# Shaping an antibody Fv against a DUF3168 protein

The target is a DUF3168 domain-containing protein from Actinomycetes. Its binding site spans several β-strands and a neighbouring helical surface, mixing charged side chains with small hydrophobic patches.

Target sequence: MNTAREPFAHDAVLVLDPDGDENAPGGAITVALCGSWTHEPPCPLAPHHTRVHRHGSEVVLRLLFAADPADEPRVRRLVDDVLARGWGDTPEGSRTTWQLIESGPSPVDFAEQDHAQRLTRS

Starting Fv: VH: QVQLVQSGGEVKKPGASVKVSCKASGYTLKRDIISWVRQAPGQGLEWMGWIIAYNGETKYAQKVQGRVSMTIDTHTSTANMELRSLRSDDTAVYYCAKGILNPETMSLITDLGVWGQGTTVTVSS VL: DVVMTQSPLSLPVTLGQPASISCRSSQSLLHSDGFNYLSWFQQRPGQSPRRLIYKASYQSSGVPDRFSGSGSGTDFTLKISRVEAEDVGVYYCMQSLQPPYTFGGGTKVEIK

Here is the predicted structure of the unmutated complex.
């Protein structure tokens, strides 16, 4: 029974190639968690949403995800591994590369609570 | 890949000052927090303080309060630590280490995740 | 200041065997955000410290799975499931809940 899903947050800071697609890291996360770009909604392991904020070559990525608490370490490991890999492909086959500076767990913010709860019901 | 590269080792006399630099290569210090940690010969790790790149705010350990200054030059992506009025018990390897702040909350994403190679400072008469 | 106490101070191990290091803080490291602000560092001979674990149980990127952290509040444990030759060194816990950040006294791991 998956009714025990809880919301979680994860932050990352990346340096993208100057011409890189700021959405490529989020896409790579989705492939790692859900298996493909085209998956049956919701993602079975961890329904999630990524938000990016770009300053030149630097991208700050915030991931909200919902998961069974027993799966939280696995989800974070998959996210960290794909970000540390340092690349992601678009559906069109073009590749963006980046350097992972840091990533880690963070608390869900008050402003995010409604969105985070919707992810748990997905 | 981000690396922190520190200035070379120094030999100083008691009463002198030392300035140790810590440069981030391939990365501009913006939302980073830089800690300085020292290790006397054969001893454990001692936190000396931190500086926040965003606003220059510092916090110093009481043991070195009044003798230490930490700065960040964002143009060169270099953190500097100056320790004044050196004593023989300031002989140590000095490390810089960095963490990252969340730009929206100013809370730490991580801390002391990347370390410099260390700078040996020897204070002898 | 938060006092961090590690045990044991010296830990001789046999290759391939598990190892466990304890860290106790003089006050709770659990923040109101739900995280324990406790990190584990490894310092190999002649090298800079390397963070293994942060926020008590989260592995740093690139750290082998054989390293795990657990605990909450005032009692924390670092485990190495199968010690390898490269794991020789001194291990430190550190609290970062509040300045001054404070380290444990270290645990020296060496092969018997």
């Amino acid at each position: 029974m998956n009714t025990a899903r809880e919301p979680f947050a994860h932050d990352a800071v990346l340096v993208l190639d100057p011409d890189g697609d700021e959405n490529a890291p989020g896409g790579a996360i989705t492939v790692a968690l859900c298996g493909s770009w085209t998956h049956e909604p919701p993602c079975p392991l961890a329904p999630h949403h990524t938000r990016v904020h770009r300053h030149g070559s630097e991208v700050v990525l915030r991931l909200l995800f919902a998961a069974d608490p027993a799966d939280e370490p696995r989800v974070r490991r998959l996210v960290d591994d794909v970000l540390a890999r340092g690349w992601g492909d678009t559906p069109e086959g073009s590749r963006t590369t980046w350097q992972l500076i840091e990533s880690g767990p963070s608390p869900v913010d008050f402003a995010e609570q409604d969105h985070a709860q919707r992810l748990t019901r997905s | 890949q981000v690396q922190l590269v520190q200035s070379g080792g120094e030999v100083k006399k008691p009463g002198a000052s030392v300035k140790v630099s810590c440069k981030a290569s391939g990365y501009t210090l913006k939302r980073d927090i830089i800690s300085w940690v020292r290790q006397a010969p054969g001893q454990g790790l001692e936190w000396m303080g931190w500086i926040i790149a965003y606003n220059g705010e510092t916090k110093y350990a009481q043991k070195v309060q009044g003798r230490v200054s930490m700065t960040i030059d964002t143009h060169t992506s270099t953190a500097n630590m100056e320790l004044r009025s050196l004593r023989s018990d300031d002989t140590a390897v000095y490390y810089c280490a960095k963490g990252i702040l969340n730009p929206e909350t100013m809370s730490l994403i991580t801390d002391l995740g990347v370390w410099g190679q260390g700078t040996t400072v020897t204070v002898s008469s | 200041d938060v006092v961090m106490t590690q045990s044991p101070l010296s830990l001789p191990v046999t290759l391939g065997q598990p190892a466990s290091i304890s860290c106790r803080s003089s006050q709770s490291l659990l923040h109101s955000d739900g995280f324990n602000y406790l990190s584990w560092f490894q310092q190999r001979p002649g090298q800079s410290p390397r963070r293994l674990i942060y926020k008590a149980s989260y592995q740093s990127s690139g750290v082998p799975d054989r390293f795990s952290g657990s605990g909450s509040g005032t009692d924390f444990t670092l485990k190495i499931s199968r010690v390898e030759a490269e794991d020789v060194g001194v291990y430190y816990c550190m609290q970062s809940l509040q300045p001054p950040y404070t380290f444990g006294g270290g645990t020296k791991v060496e092969i018997k």

Residues are numbered sequentially along each chain, not by an antibody scheme. All structures and binding effects here are computed, so experiments could show otherwise. Each mutant is built on the template, the best design so far.

## 1. Heavy T110→S

What's the likely effect of heavy T110→S in CDR-H3?

Prediction: Likely a gain in binding. Threonine rests against target E102, while serine keeps that contact and adds a hydrogen bond. Losing the methyl group may let the hydroxyl turn toward the carboxylate. This mutant becomes the template.

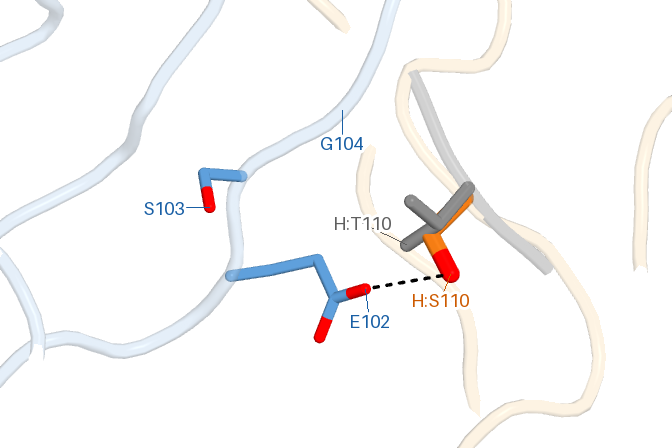
Heavy T110→S beside target E102, S103 and G104, with the old side chain gray, the new one orange and target residues blue. Throughout, dashed lines are the polar contacts of just the one model drawn; the description keeps to bonds found in a majority of the models.

## 2. Heavy Y27→T

Could heavy Y27→T in CDR-H1 give the binder a tighter hold?

Prediction: No, a looser hold is expected. Tyrosine lies against target I101, whereas threonine hydrogen-bonds to target E58. The polar contact apparently cannot repay the lost hydrophobic packing, and Y27 stays.

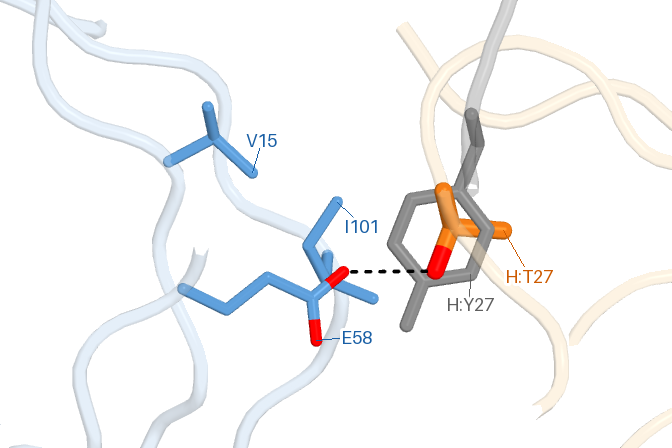
Heavy Y27→T with target V15, E58 and I101.

## 3. Light K55→F

If we introduce light K55→F in CDR-L2, does binding go down?

Prediction: Yes, modelled binding drops. Lysine donates a hydrogen bond to the backbone of target P105. Phenylalanine touches that proline but has no donor, which may explain the loss. K55 stays.

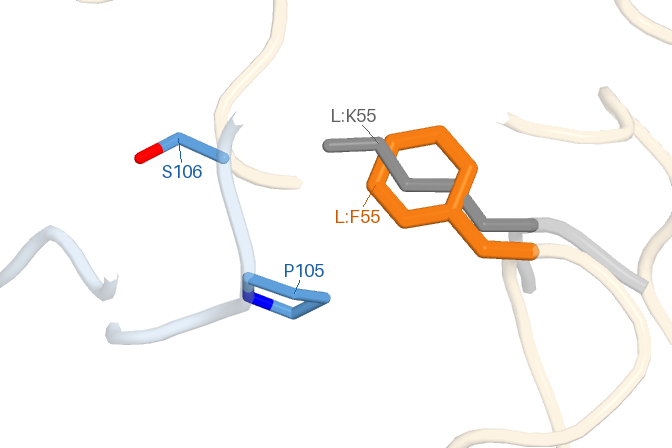
Light K55→F with target P105 and S106.

## 4. Heavy K30→R / light D33→Y

What should we expect from heavy K30→R / light D33→Y?

Prediction: Likely a loss in binding. In CDR-H1, lysine touches target E58, while arginine forms a salt bridge with it and reaches target H55. In CDR-L1, aspartate and tyrosine both meet target P107. These contacts do not explain the loss, and the pair is dropped.

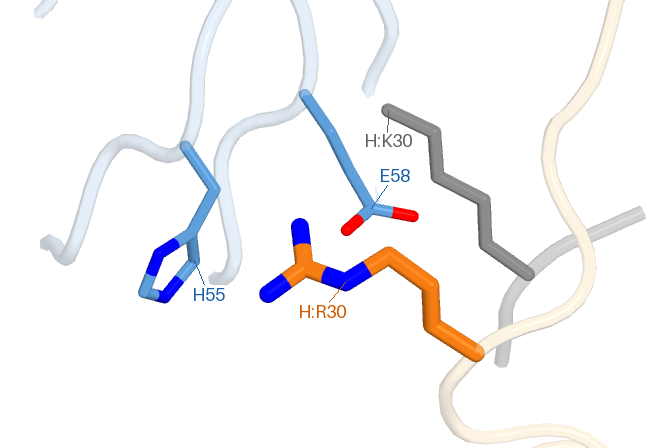
Heavy K30→R with target H55 and E58.

## 5. Heavy S110→N / light D33→I

Could heavy S110→N / light D33→I tighten the hold?

Prediction: No, a far looser hold is expected. In the template, heavy S110 bonds to target E102 and light D33 touches target P107. The mutant cannot be placed reliably, so its contacts are unknown and neither mutation can be singled out. The template stands.

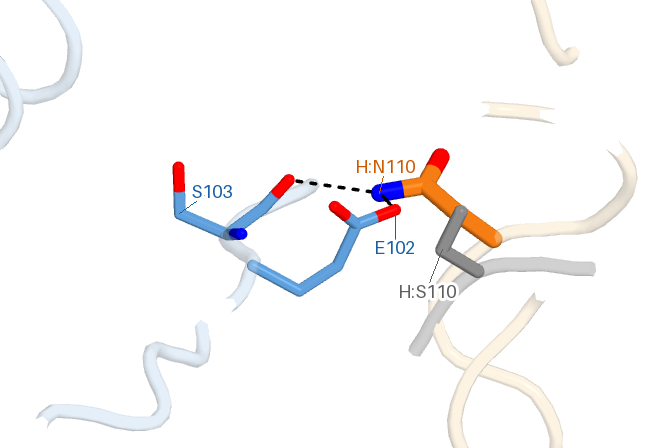
Heavy S110→N with target E102 and S103.

## 6. Heavy I100→S / S110→N

If we introduce heavy I100→S / S110→N, does binding go down?

Prediction: No, computed binding goes up. Isoleucine touches target V13, I101 and E102, and the smaller serine keeps only E102. At heavy 110, asparagine still lies against E102 but hydrogen-bonds to the target S103 backbone instead, a pairing that suits an amide.

Elsewhere, heavy P103 and E104 gain contacts with target V13 and V60 respectively, and light Y54 bonds to target D80. Heavy I109 leaves target D11, light D33 leaves target P107, and light R51 loses its salt bridge to target E102. The benefit may come from this wider resettling, and neither mutation earns sole credit. Both enter the template.

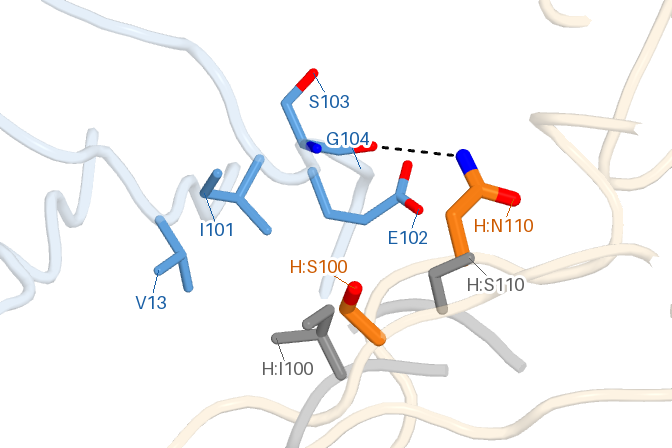
Heavy I100→S / S110→N with target V13, I101, E102, S103 and G104.

## 7. Heavy G99→A / S107→Y

What's the likely effect of heavy G99→A / S107→Y in CDR-H3?

Prediction: Likely weaker binding. Glycine grazes target E102, while alanine makes no lasting contact, nor does either residue at heavy 107. Heavy E104 gains packing against target H53. The contacts leave the loss unexplained, though altered loop shape is possible. Neither mutation is kept.

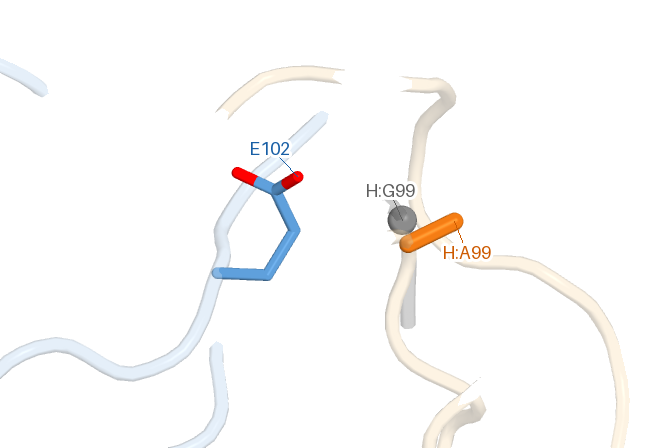
Heavy G99→A with target E102.

## 8. Heavy S107→Y

Could heavy S107→Y alone give a firmer grip?

Prediction: No, the modelled grip is much looser. Serine has no stable partner, and tyrosine only brushes target D109. CDR-H3 gains contacts with target H53, D11 and E102, but light Y54 and S61 lose hydrogen bonds to target D80 and D81, and light K55 leaves target P105.

The bulky ring may unseat the light chain indirectly. It could also account for the previous mutant's milder loss. S107 stays.

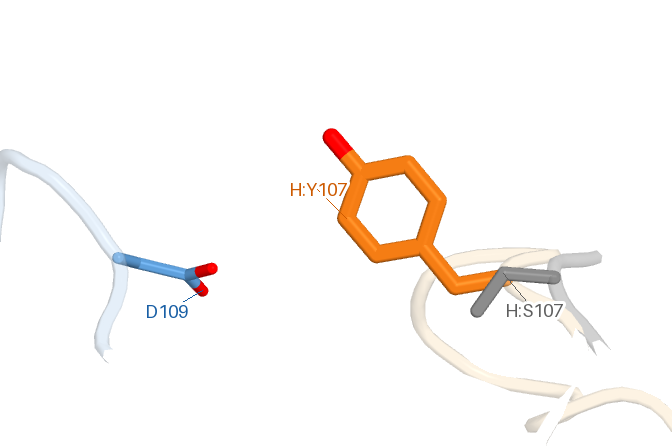
Heavy S107→Y with target D109.

## 9. Light S57→D / Y58→L

If we introduce light S57→D / Y58→L in CDR-L2, does binding fall?

Prediction: Yes, predicted binding falls sharply, and no trustworthy complex emerges. In the template, serine skims target P73, while tyrosine bonds to target E72 and nestles against E72, P73, R76 and P105. Leucine lacks both ring and hydroxyl, and aspartate may be repelled by E72. Either could contribute, and both are discarded.

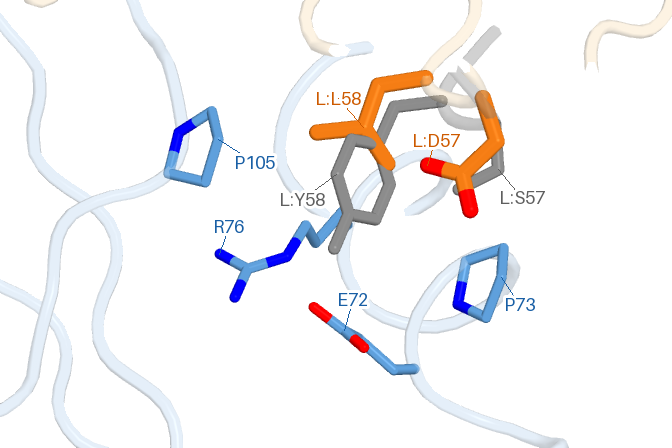
Light S57→D / Y58→L with target E72, P73, R76 and P105.

## 10. Light S57→V

What is light S57→V likely to do?

Prediction: Likely strengthen binding. Valine, like serine, only skims target P73, while light S61 gains packing against target D80. With so little direct change, the branched side chain may act by steadying CDR-L2 against the helix. V57 joins the template.

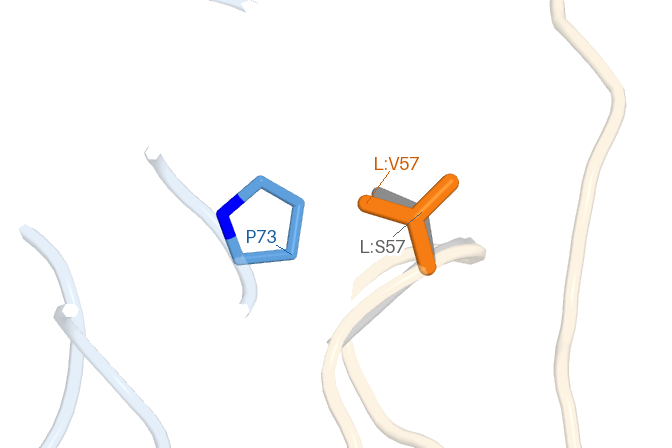
Light S57→V with target P73.

## 11. Heavy N102→M

Could heavy N102→M in CDR-H3 improve the hold?

Prediction: No, a far looser hold is expected. Asparagine hydrogen-bonds to target D11, while methionine merely leans on it, probably leaving the carboxylate short of a polar partner. Heavy N110 also loses its bond to the target S103 backbone. New contacts from heavy V2 to target I101 and heavy R31 to target E58 do not compensate. N102 stays.

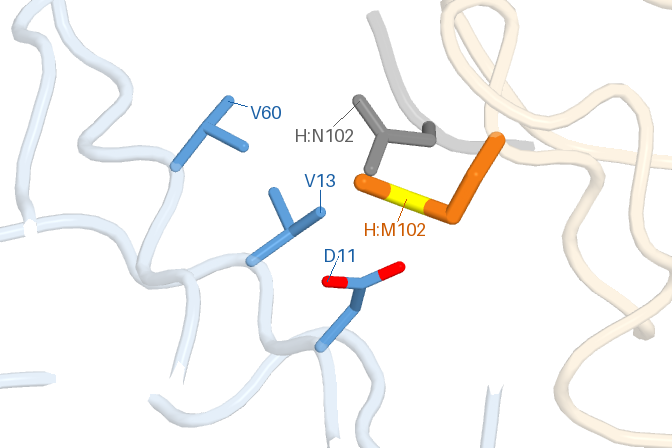
Heavy N102→M with target D11, V13 and V60.

## 12. Heavy P103→S

If we introduce heavy P103→S, does binding go down?

Prediction: Yes, computed binding drops steeply. Proline fits against target V13, H55 and V60, whereas serine scarcely reaches target E58 and V60. Light K55 regains its bond to the target P105 backbone, but light S61 leaves target D80. Proline probably supplies both nonpolar surface and loop rigidity, and it stays.

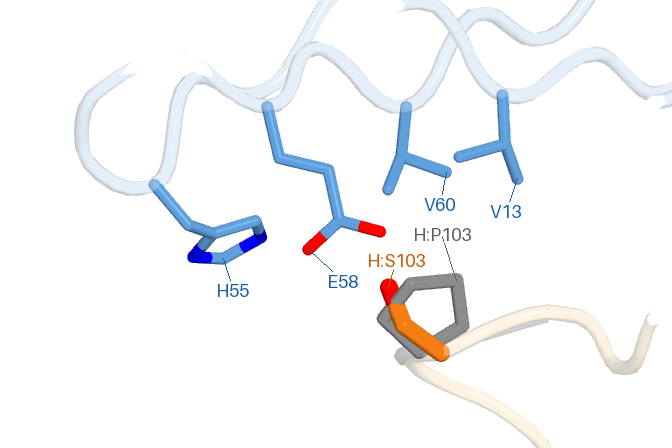
Heavy P103→S with target V13, H55, E58 and V60.

## 13. Heavy R31→I

What's the likely effect of heavy R31→I in CDR-H1?

Prediction: Likely a large loss in binding. Arginine only grazes target H55. Isoleucine settles on target V13, while heavy P103 loses target V13 and V60, and heavy S100 loses target E102. Isoleucine seems to displace CDR-H3, outweighing gains such as a salt bridge from heavy K98 to target E102. R31 stays.

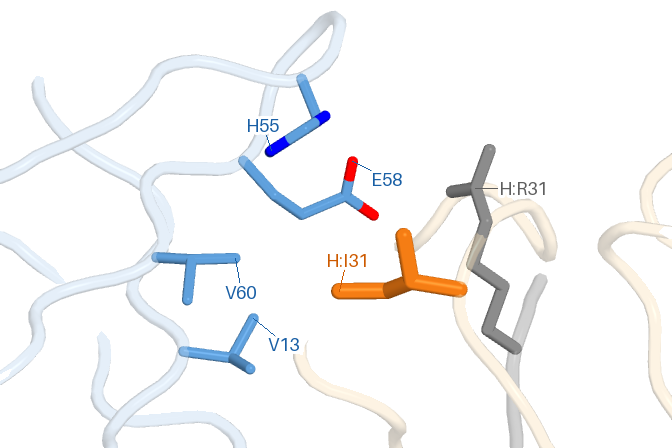
Heavy R31→I with target V13, H55, E58 and V60.

## 14. Light F35→Y / Y58→N

Could light F35→Y / Y58→N give a tighter hold?

Prediction: No, the expected hold is far looser, with no reliable bound arrangement. Phenylalanine in CDR-L1 lies against target P105 and S106, where an added hydroxyl may fit poorly. Asparagine is probably too short to span target E72, P73, R76 and P105 as light Y58 does. Both mutants lacking Y58 fare badly, although neither isolates it. The template stands.

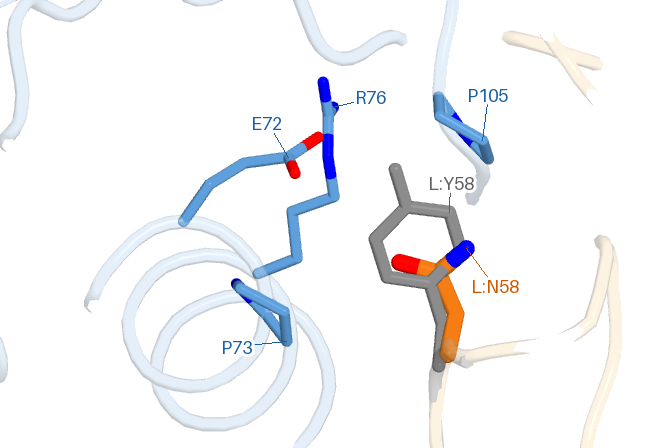
Light Y58→N, laid onto the template's pose, with target E72, P73, R76 and P105.

## What this target wants

The best design carries heavy I100→S / T110→N and light S57→V, and is predicted to bind far better than the starting Fv.

Final Fv: VH: QVQLVQSGGEVKKPGASVKVSCKASGYTLKRDIISWVRQAPGQGLEWMGWIIAYNGETKYAQKVQGRVSMTIDTHTSTANMELRSLRSDDTAVYYCAKGSLNPETMSLINDLGVWGQGTTVTVSS VL: DVVMTQSPLSLPVTLGQPASISCRSSQSLLHSDGFNYLSWFQQRPGQSPRRLIYKAVYQSSGVPDRFSGSGSGTDFTLKISRVEAEDVGVYYCMQSLQPPYTFGGGTKVEIK

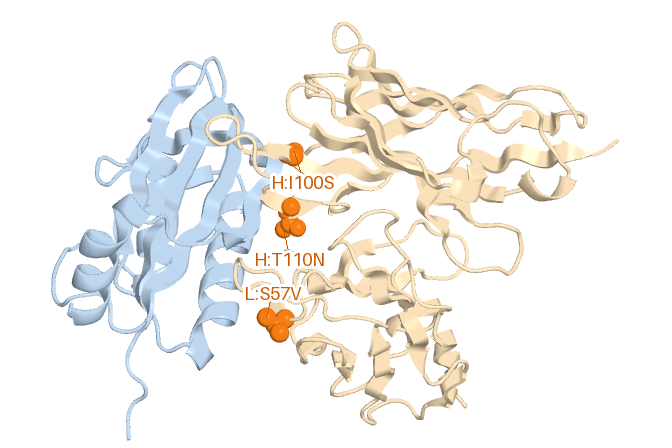
The final complex, with the target pale blue, the binder pale orange and side chains that differ from the start as orange spheres.

On the strands, the predictions favor compact hydrogen-bonding side chains: heavy N102 for target D11, and heavy N110, paired with a small S100, for target E102 and the S103 backbone. They favor rings on the nonpolar patches, with heavy P103 on target V13 and V60, and heavy Y27 on target I101.

Toward the helix, the favored design keeps light F35, Y54, K55 and Y58 around target P105, with the tyrosines bonding to target D80 and E72 and valine at light 57. Light Q59 and D65 give target R77 polar and acidic partners.

The predictions argue against replacing hydrogen-bond donors with hydrophobic residues at heavy 102 or light 55, placing a bulky ring at heavy 107, or crowding heavy P103's patch from heavy 31. A new contact appears to help only if the rest of the interface can accommodate it.